# Editing a nanobody against a Sulfitobacter histidine kinase

The target, a Sulfitobacter histidine kinase (possibly one domain of it): MIDWLKINSLRDEIGKDDFPEVVEIFIEEVAEMISGLPPKGSRDTLGADLHALKGSALNLGFADFANLCQIGETRAANGDAAGIELEPILKCYEESKNAFLSGLENGKLT

The starting nanobody: QVQLQESGGGLVQPGGSLRLSCAASGTDSKLVYMGWYRQAPGKERELVASIVGESITFYAESVEGRFTISRDNVKNTLYLQMNSLKPEDTAMYYCRDKRRKSWGQGTQVTVSS

A model of the two together, with the target as the first chain:
């Protein structure tokens, strides 16, 4: 679900003072990208949208969400954007976000 | 308030290379989260590449493998190395400080045979 080693590496690279703000910015960017997905958005850009979501997911250590984004991106690249099931992807995001926020409160960062 | 000034754009043939620079001034604080965006005529501005800290990078699918974002903390400068340029890379390129949500004025890149 969450790669806490990745999150620790992110914090170490950007510094303790900046880490909370950068995390907030990532979560805001992901929320904006998700709000633009189908049916509100077009499946014509879905591959690019999932590619961008995958990038943010990897930065936050959302390993399962990143994998689902990658699978969707690959399907779009093969011409099957219409077949991508978004509901499992969005559910995984919500579960990952909840686990991440809970882990921050429960001292998963060293 | 940070001020961002892009440079390095120009006219180049397909397959050519350009290196964009973005000089940051008006702040002593760290440039923690930076990005390059582009806007082609008639299209919306899109993210091309971003960098968090010194080495955590993201690239749009359309430029991955051809473009490289980097920074020089001593010069307070962001770079975009653009290789294997294509006509579809033609756009105004903008530097952004994504933490402060500030934009540069842009530098034009034109890829034409």
């Amino acid at each position: 679900m969450i790669d806490w080693l990745k999150i620790n590496s992110l914090r170490d690279e950007i510094g303790k003072d900046d880490f909370p703000e950068v995390v907030e910015i990532f979560i805001e960017e992901v929320a904006e990208m998700i709000s633009g997905l189908p049916p509100k958005g077009s499946r014509d850009t879905l591959g690019a949208d999932l590619h961008a979501l995958k990038g943010s997911a990897l930065n936050l250590g959302f390993a399962d969400f990143a994998n689902l984004c990658q699978i969707g991106e690959t399907r779009a690249a093969n011409g099957d954007a219409a077949g991508i099931e978004l509901e499992p992807i969005l559910k995984c995001y919500e579960e990952s976000k909840n686990a991440f926020l809970s882990g921050l409160e429960n001292g998963k960062l060293t | 308030q940070v001020q961002l000034q892009e440079s390095g754009g120009g006219l180049v043939q397909p397959g050519g290379s350009l290196r964009l620079s973005c000089a940051a001034s008006g702040t002593d604080s760290k440039l923690v989260y930076m990005g390059w965006y582009r806007q082609a005529p008639g299209k919306e501005r899109e993210l091309v590449a971003s960098i968090v800290g010194e080495s955590i990078t993201f690239y749009a699918e359309s430029v991955e493998g051809r473009f490289t974002i980097s920074r020089d903390n001593v010069k307070n400068t962001l770079y975009l190395q653009m290789n294997s340029l294509k006509p579809e890379d033609t756009a105004m390129y903008y530097c952004r400080d994504k933490r402060r949500k500030s934009w540069g004025q842009g530098t034009q890149v034109t890829v034409s045979s």

The target site was helical, with hydrophobic residues (L10, I14, V22, I25, F26), acidic ones (E13, D18, E21, E29) and a stretch from H51 to N59. Numbering is sequential along each chain, not by an antibody scheme, and edited residues always belong to the binder. All structures and effects were computed predictions, not measurements.

## Design 1: Y33E, F58Y

Y33 in CDR1 lay against target I25, F26 and E29, hydrogen-bonding to E29, while F58 in CDR2 covered target H51, A52 and G55. Carrying both edits, the nanobody was predicted to bind far more weakly than the start. It could not be placed reliably, so no contacts explained the loss.

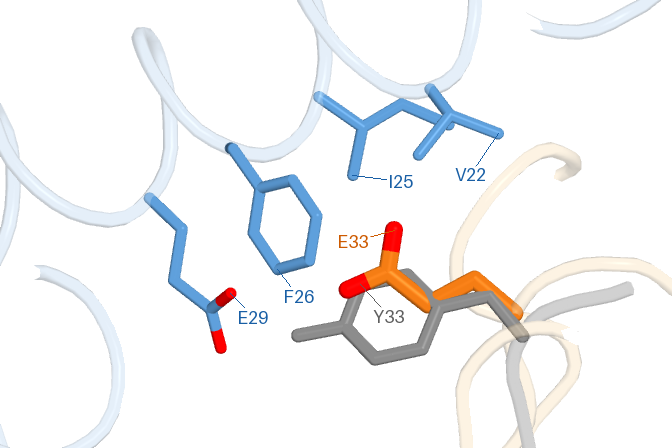
Y33E, with the old side chain gray, the new one orange, and target V22, I25, F26 and E29 blue. Throughout, dashed lines are the polar contacts of just the one model drawn; only those that persist from model to model count as bonds in the text.

## Design 2: I56A

I56 in CDR2 rested on target L10 and E13. In predicted binding, I56A was an improvement, and it became the current lead. Alanine only grazed those residues, but binder V52 gained target L10 and I14, suggesting that less bulk let the loop settle.

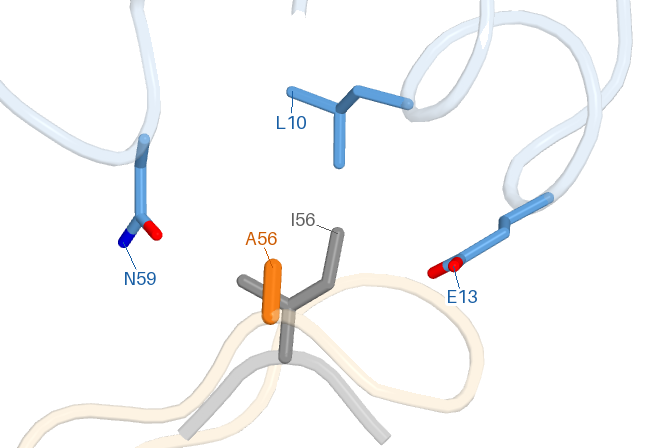
I56A beside target L10, E13 and N59.

## Design 3: K30Q, G53Q, F58Y, K101S

K30 in CDR1 formed a salt bridge with target D18, F58 covered target H51, A52 and G55, and G53 (CDR2) and K101 (CDR3) made only glancing contact. With these edits, the modelled complex seemed much more loosely bound. Y58 kept its predecessor's contacts and Q53 reached target E13 and I14. However, the salt bridge vanished, as did backbone hydrogen bonds from binder E54 and S55 to E13, and either loss may have mattered.

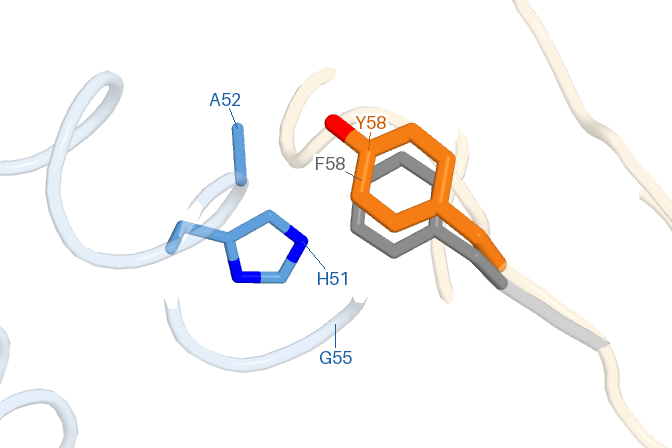
F58Y beside target H51, A52 and G55.

## Design 4: Y33W

Y33 combined packing on target I25 and F26 with a hydrogen bond to E29. The Y33W variant was predicted to bind far worse than the current lead. Tryptophan added target V22 but lost that bond, and binder V32 and V52 lost contacts, perhaps through crowding.

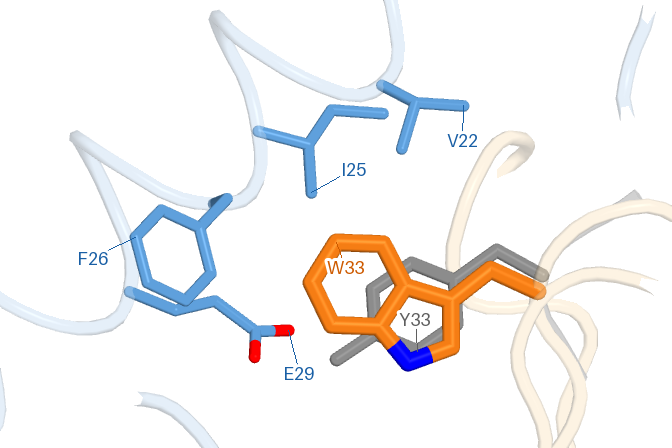
Y33W among target V22, I25, F26 and E29.

## Design 5: K30N, V32K

K30 and V32 in CDR1 both met target D18, by salt bridge and packing respectively. The takeaway for this pair: predicted binding deteriorated sharply. K32 took over the bridge, but the binder shifted and its Y33 left target F26 and E29. Moving the charge probably pulled the interface out of register.

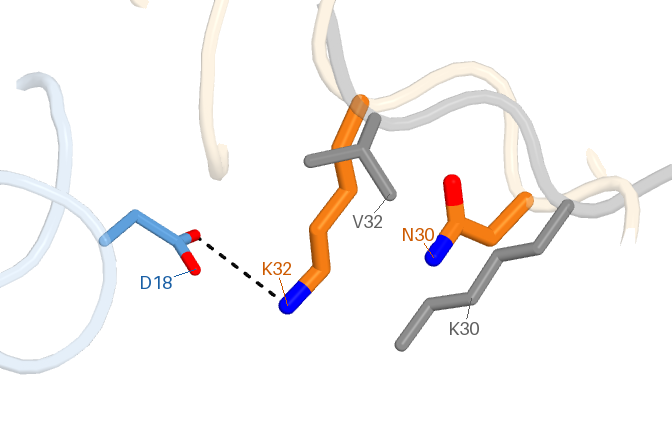
V32K and K30N near target D18, with the old binder laid onto the new pose.

## Design 6: G53T, S55A, T57H, R99M

In CDR2, G53 grazed target E13 and I14, S55 hydrogen-bonded to E13, and T57 brushed target N59. R99 in CDR3 paired with target D18 and lay along E21 and I25. Predicted affinity after these edits improved, making this the current lead.

T53 packed against target E13, A55 and H57 made backbone hydrogen bonds to target K6 and N59 respectively, and M99 covered target D18, E21 and V22. Added nonpolar packing may have outweighed the lost salt bridge, though no edit was isolated.

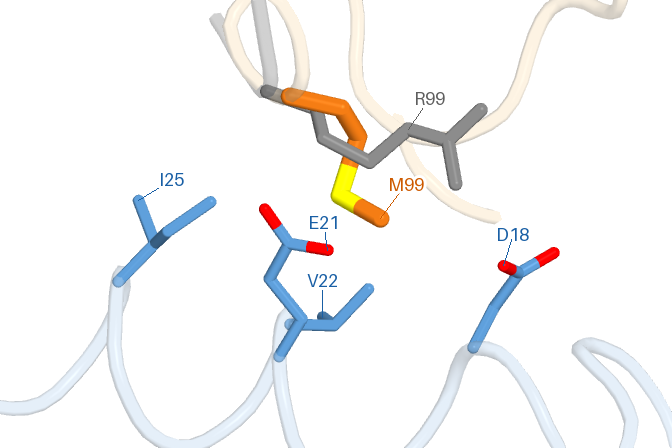
R99M beside target D18, E21, V22 and I25.

## Design 7: Y33N, V52M

Y33 lay on target I25, F26 and E29, and V52 in CDR2 on target I14, V22 and F26. Carrying both edits, the binder was expected to be much weaker. N33 hardly reached the target, and M52 traded target I14 and F26 for N59, probably leaving the hydrophobic patch poorly covered.

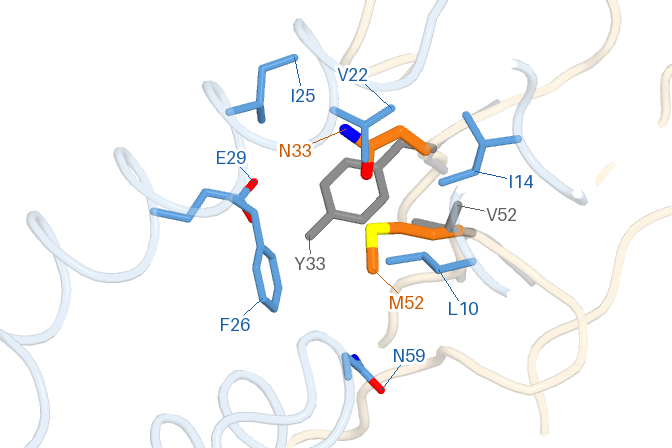
V52M and Y33N among target I14, V22, I25, F26, E29 and N59.

## Design 8: V52W, M99I

V52 touched target I14, V22 and F26, and M99 touched target D18, E21 and V22. In computed binding, the pair was a large step backward. W52 added target L10 and N59, while I99 lost D18. Tryptophan may have been too bulky, but the contacts left the cause unclear.

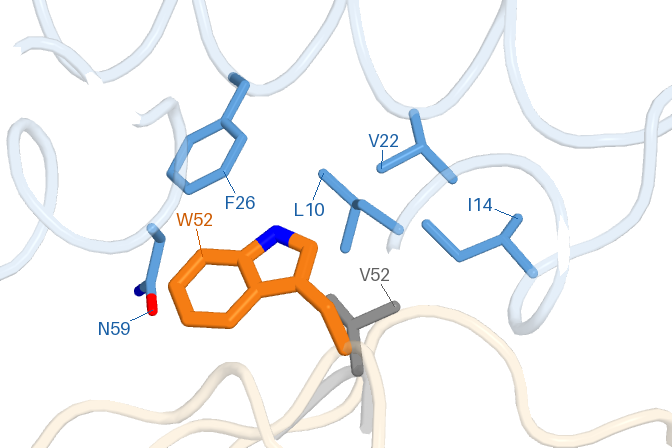
V52W among target L10, I14, V22, F26 and N59.

## Design 9: T53I, A56K, H57Y, Y59R

In CDR2, T53 rested on target E13, A56 made only light contact, and H57 and Y59 formed backbone hydrogen bonds to target N59 and H51. With these edits, the predicted complex seemed far looser. I53 gained target I14 and R59 reached target M33, but both hydrogen bonds disappeared, suggesting a poorly seated loop.

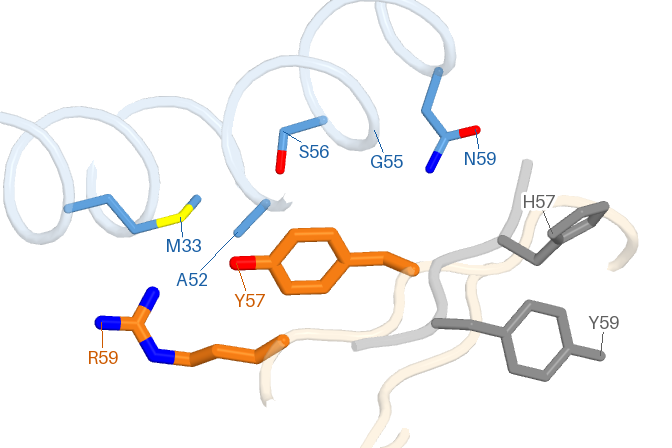
H57Y and Y59R near target M33, A52, G55, S56 and N59.

## Design 10: Y33G

Y33 spanned target I25, F26 and E29. The Y33G variant bound far worse in the prediction. Glycine, lacking a side chain, held no stable contact, which pointed to tyrosine as an anchor.

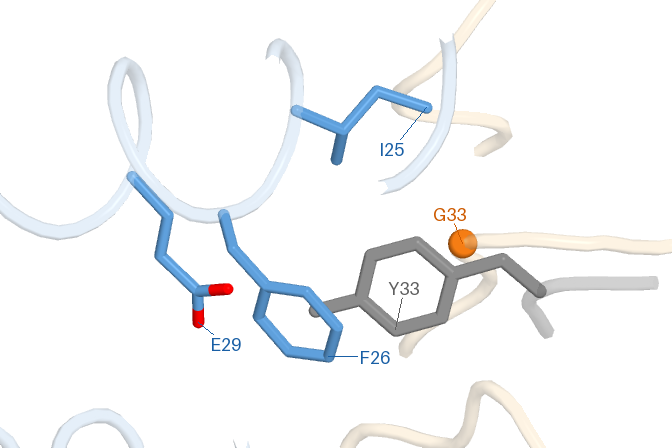
Y33G opposite target I25, F26 and E29.

## Design 11: V32I, A55P, Y59T, M99I

V32 touched target D18, A55 and Y59 made backbone hydrogen bonds to target K6 and H51, and M99 covered target D18, E21 and V22. The takeaway here: modelled binding deteriorated. I32 and T59 preserved their contacts, but P55 lost the K6 bond and I99 kept only E21, both plausible costs.

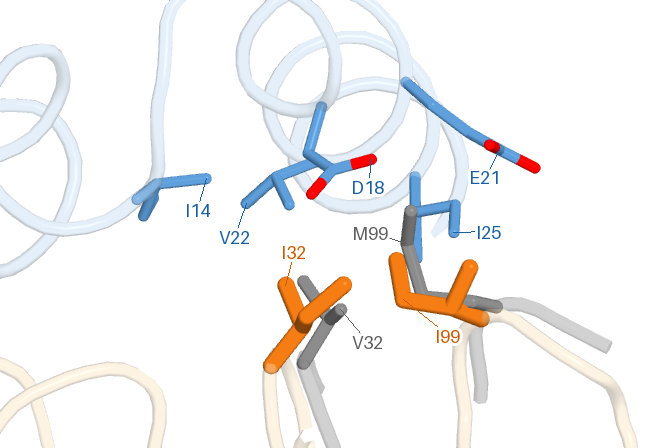
M99I and V32I near target I14, D18, E21, V22 and I25.

## Design 12: T53V, H57N

T53 leaned on target E13, and H57 made a backbone hydrogen bond to target N59. Expected affinity after these edits was reduced. V53 moved to target I14 and N57 still bonded to N59. Binder V52 lost target V22 and A55 lost its bond to target K6, perhaps reflecting a loop displacement.

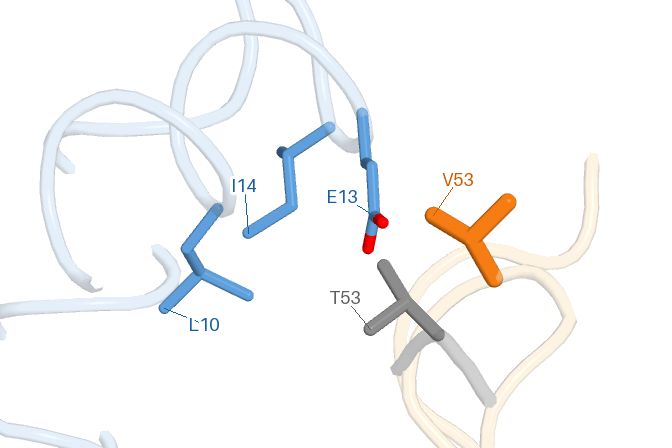
T53V beside target L10, E13 and I14.

## Design 13: H57T, F58L

H57 held target N59 through a backbone hydrogen bond, and F58 covered target H51, A52 and G55. Carrying both edits, the binder was predicted to be stronger and became the current lead. The restored T57 kept the bond, L58 settled on target G55 and S56, and binder A56 and E61 gained target N59 and A48 respectively. Leucine may have fitted the helix surface around glycine better than a rigid ring.

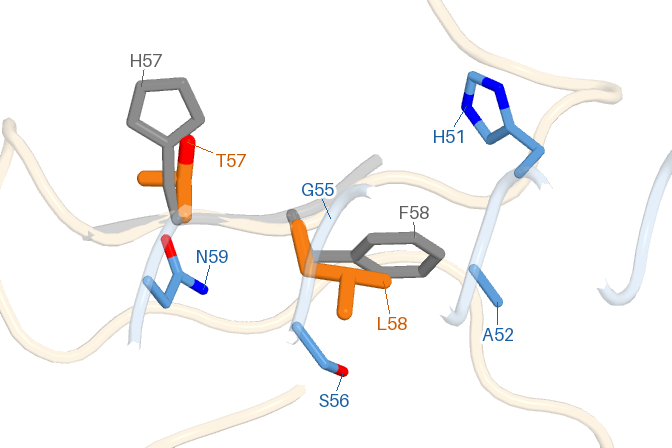
F58L and H57T beside target H51, A52, G55, S56 and N59.

## Design 14: Y33R

Y33 rested on target I25, F26 and E29, hydrogen-bonding to the last. In predicted binding, Y33R was a major step backward. Arginine kept I25 and F26 and formed a salt bridge with E29, while binder M99 lost target D18. A complementary charge apparently could not replace the tyrosine ring.

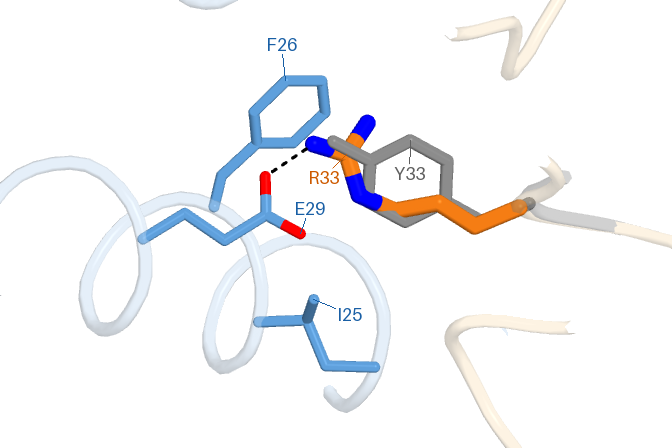
Y33R against target I25, F26 and E29.

## Design 15: V32Y

V32 sat against target D18. With V32Y, the modelled complex seemed much less tightly bound. Tyrosine reached target I14 and hydrogen-bonded to its backbone, but binder V52 lost target V22 and M99 lost target D18. The larger ring probably disturbed neighbouring packing.

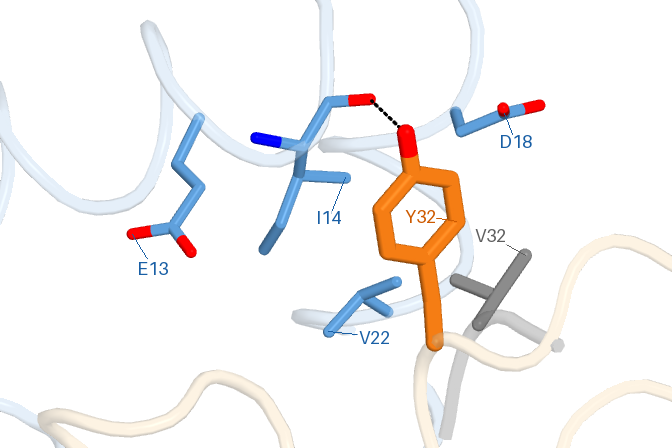
V32Y near target E13, I14, D18 and V22.

## Design 16: V52F, T53H, L58F, Y59R

V52 touched target I14, V22 and F26, and T53 target L10 and E13. L58 and Y59 held target G55, S56 and H51. The variant was predicted to bind far worse. No reliable binding geometry emerged, so crowding by the new rings remained a guess.

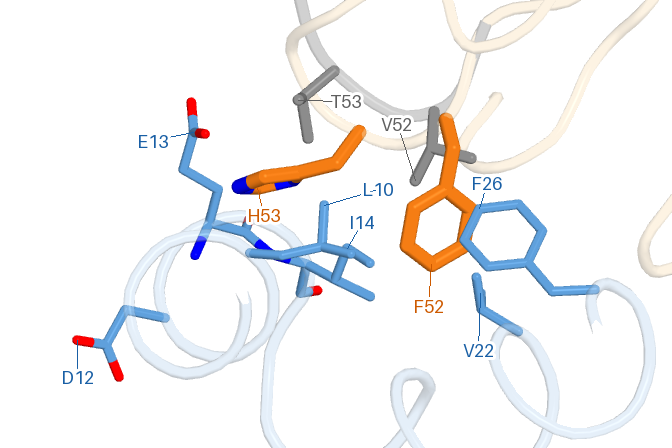
V52F and T53H, laid onto the earlier design's pose, near target L10, E13, I14, V22 and F26.

## Design 17: Y33E

Y33 still covered target I25 and F26 and hydrogen-bonded to E29. Computed affinity after Y33E was reduced. Glutamate gave up the packing and put a negative charge near target E29, where repulsion probably added to the cost.

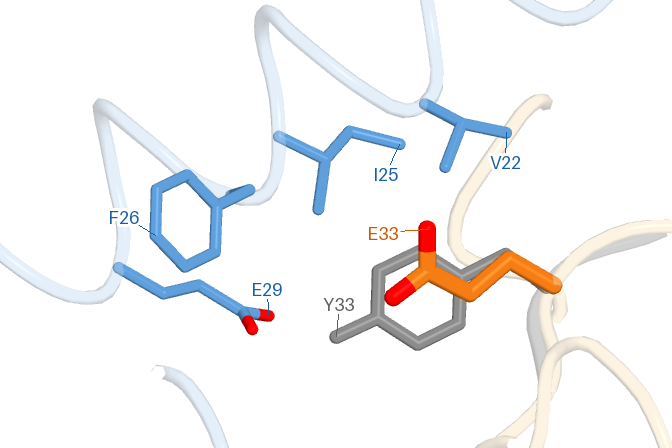
Y33E beside target V22, I25, F26 and E29.

## What this target wants

Design 13 was the best overall, predicted to bind far better than the start and with a confidently modelled interface. It carried G53T, S55A, I56A, F58L and R99M.

Its sequence: QVQLQESGGGLVQPGGSLRLSCAASGTDSKLVYMGWYRQAPGKERELVASIVTEAATLYAESVEGRFTISRDNVKNTLYLQMNSLKPEDTAMYYCRDKMRKSWGQGTQVTVSS

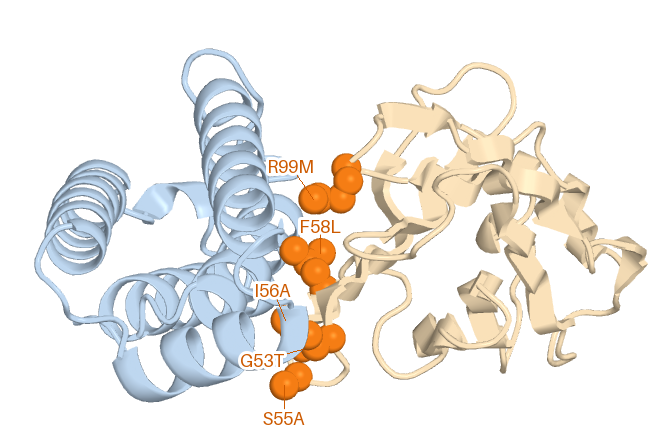
The final complex, with the target pale blue, the binder pale orange, and side chains that differ from the start as orange spheres.

The predictions favored tyrosine at binder position 33, packing on target I25 and F26 while hydrogen-bonding to E29. They also favored compact valines at 32 and 52, the latter on target I14, V22 and F26, and a small alanine at 56. Threonine at 53, alanine at 55, leucine at 58 and methionine at 99 were favored too, though only within combined edits.

Around this core, the best model kept salt bridges from binder K30 and K98 to target D18 and E29, and backbone hydrogen bonds from binder positions 55, 57 and 59 to target K6, N59 and H51. The predictions argued against replacing Y33, moving the lysine from 30 to 32, or putting a large aromatic side chain at 32 or, on the evidence of combined edits, at 52.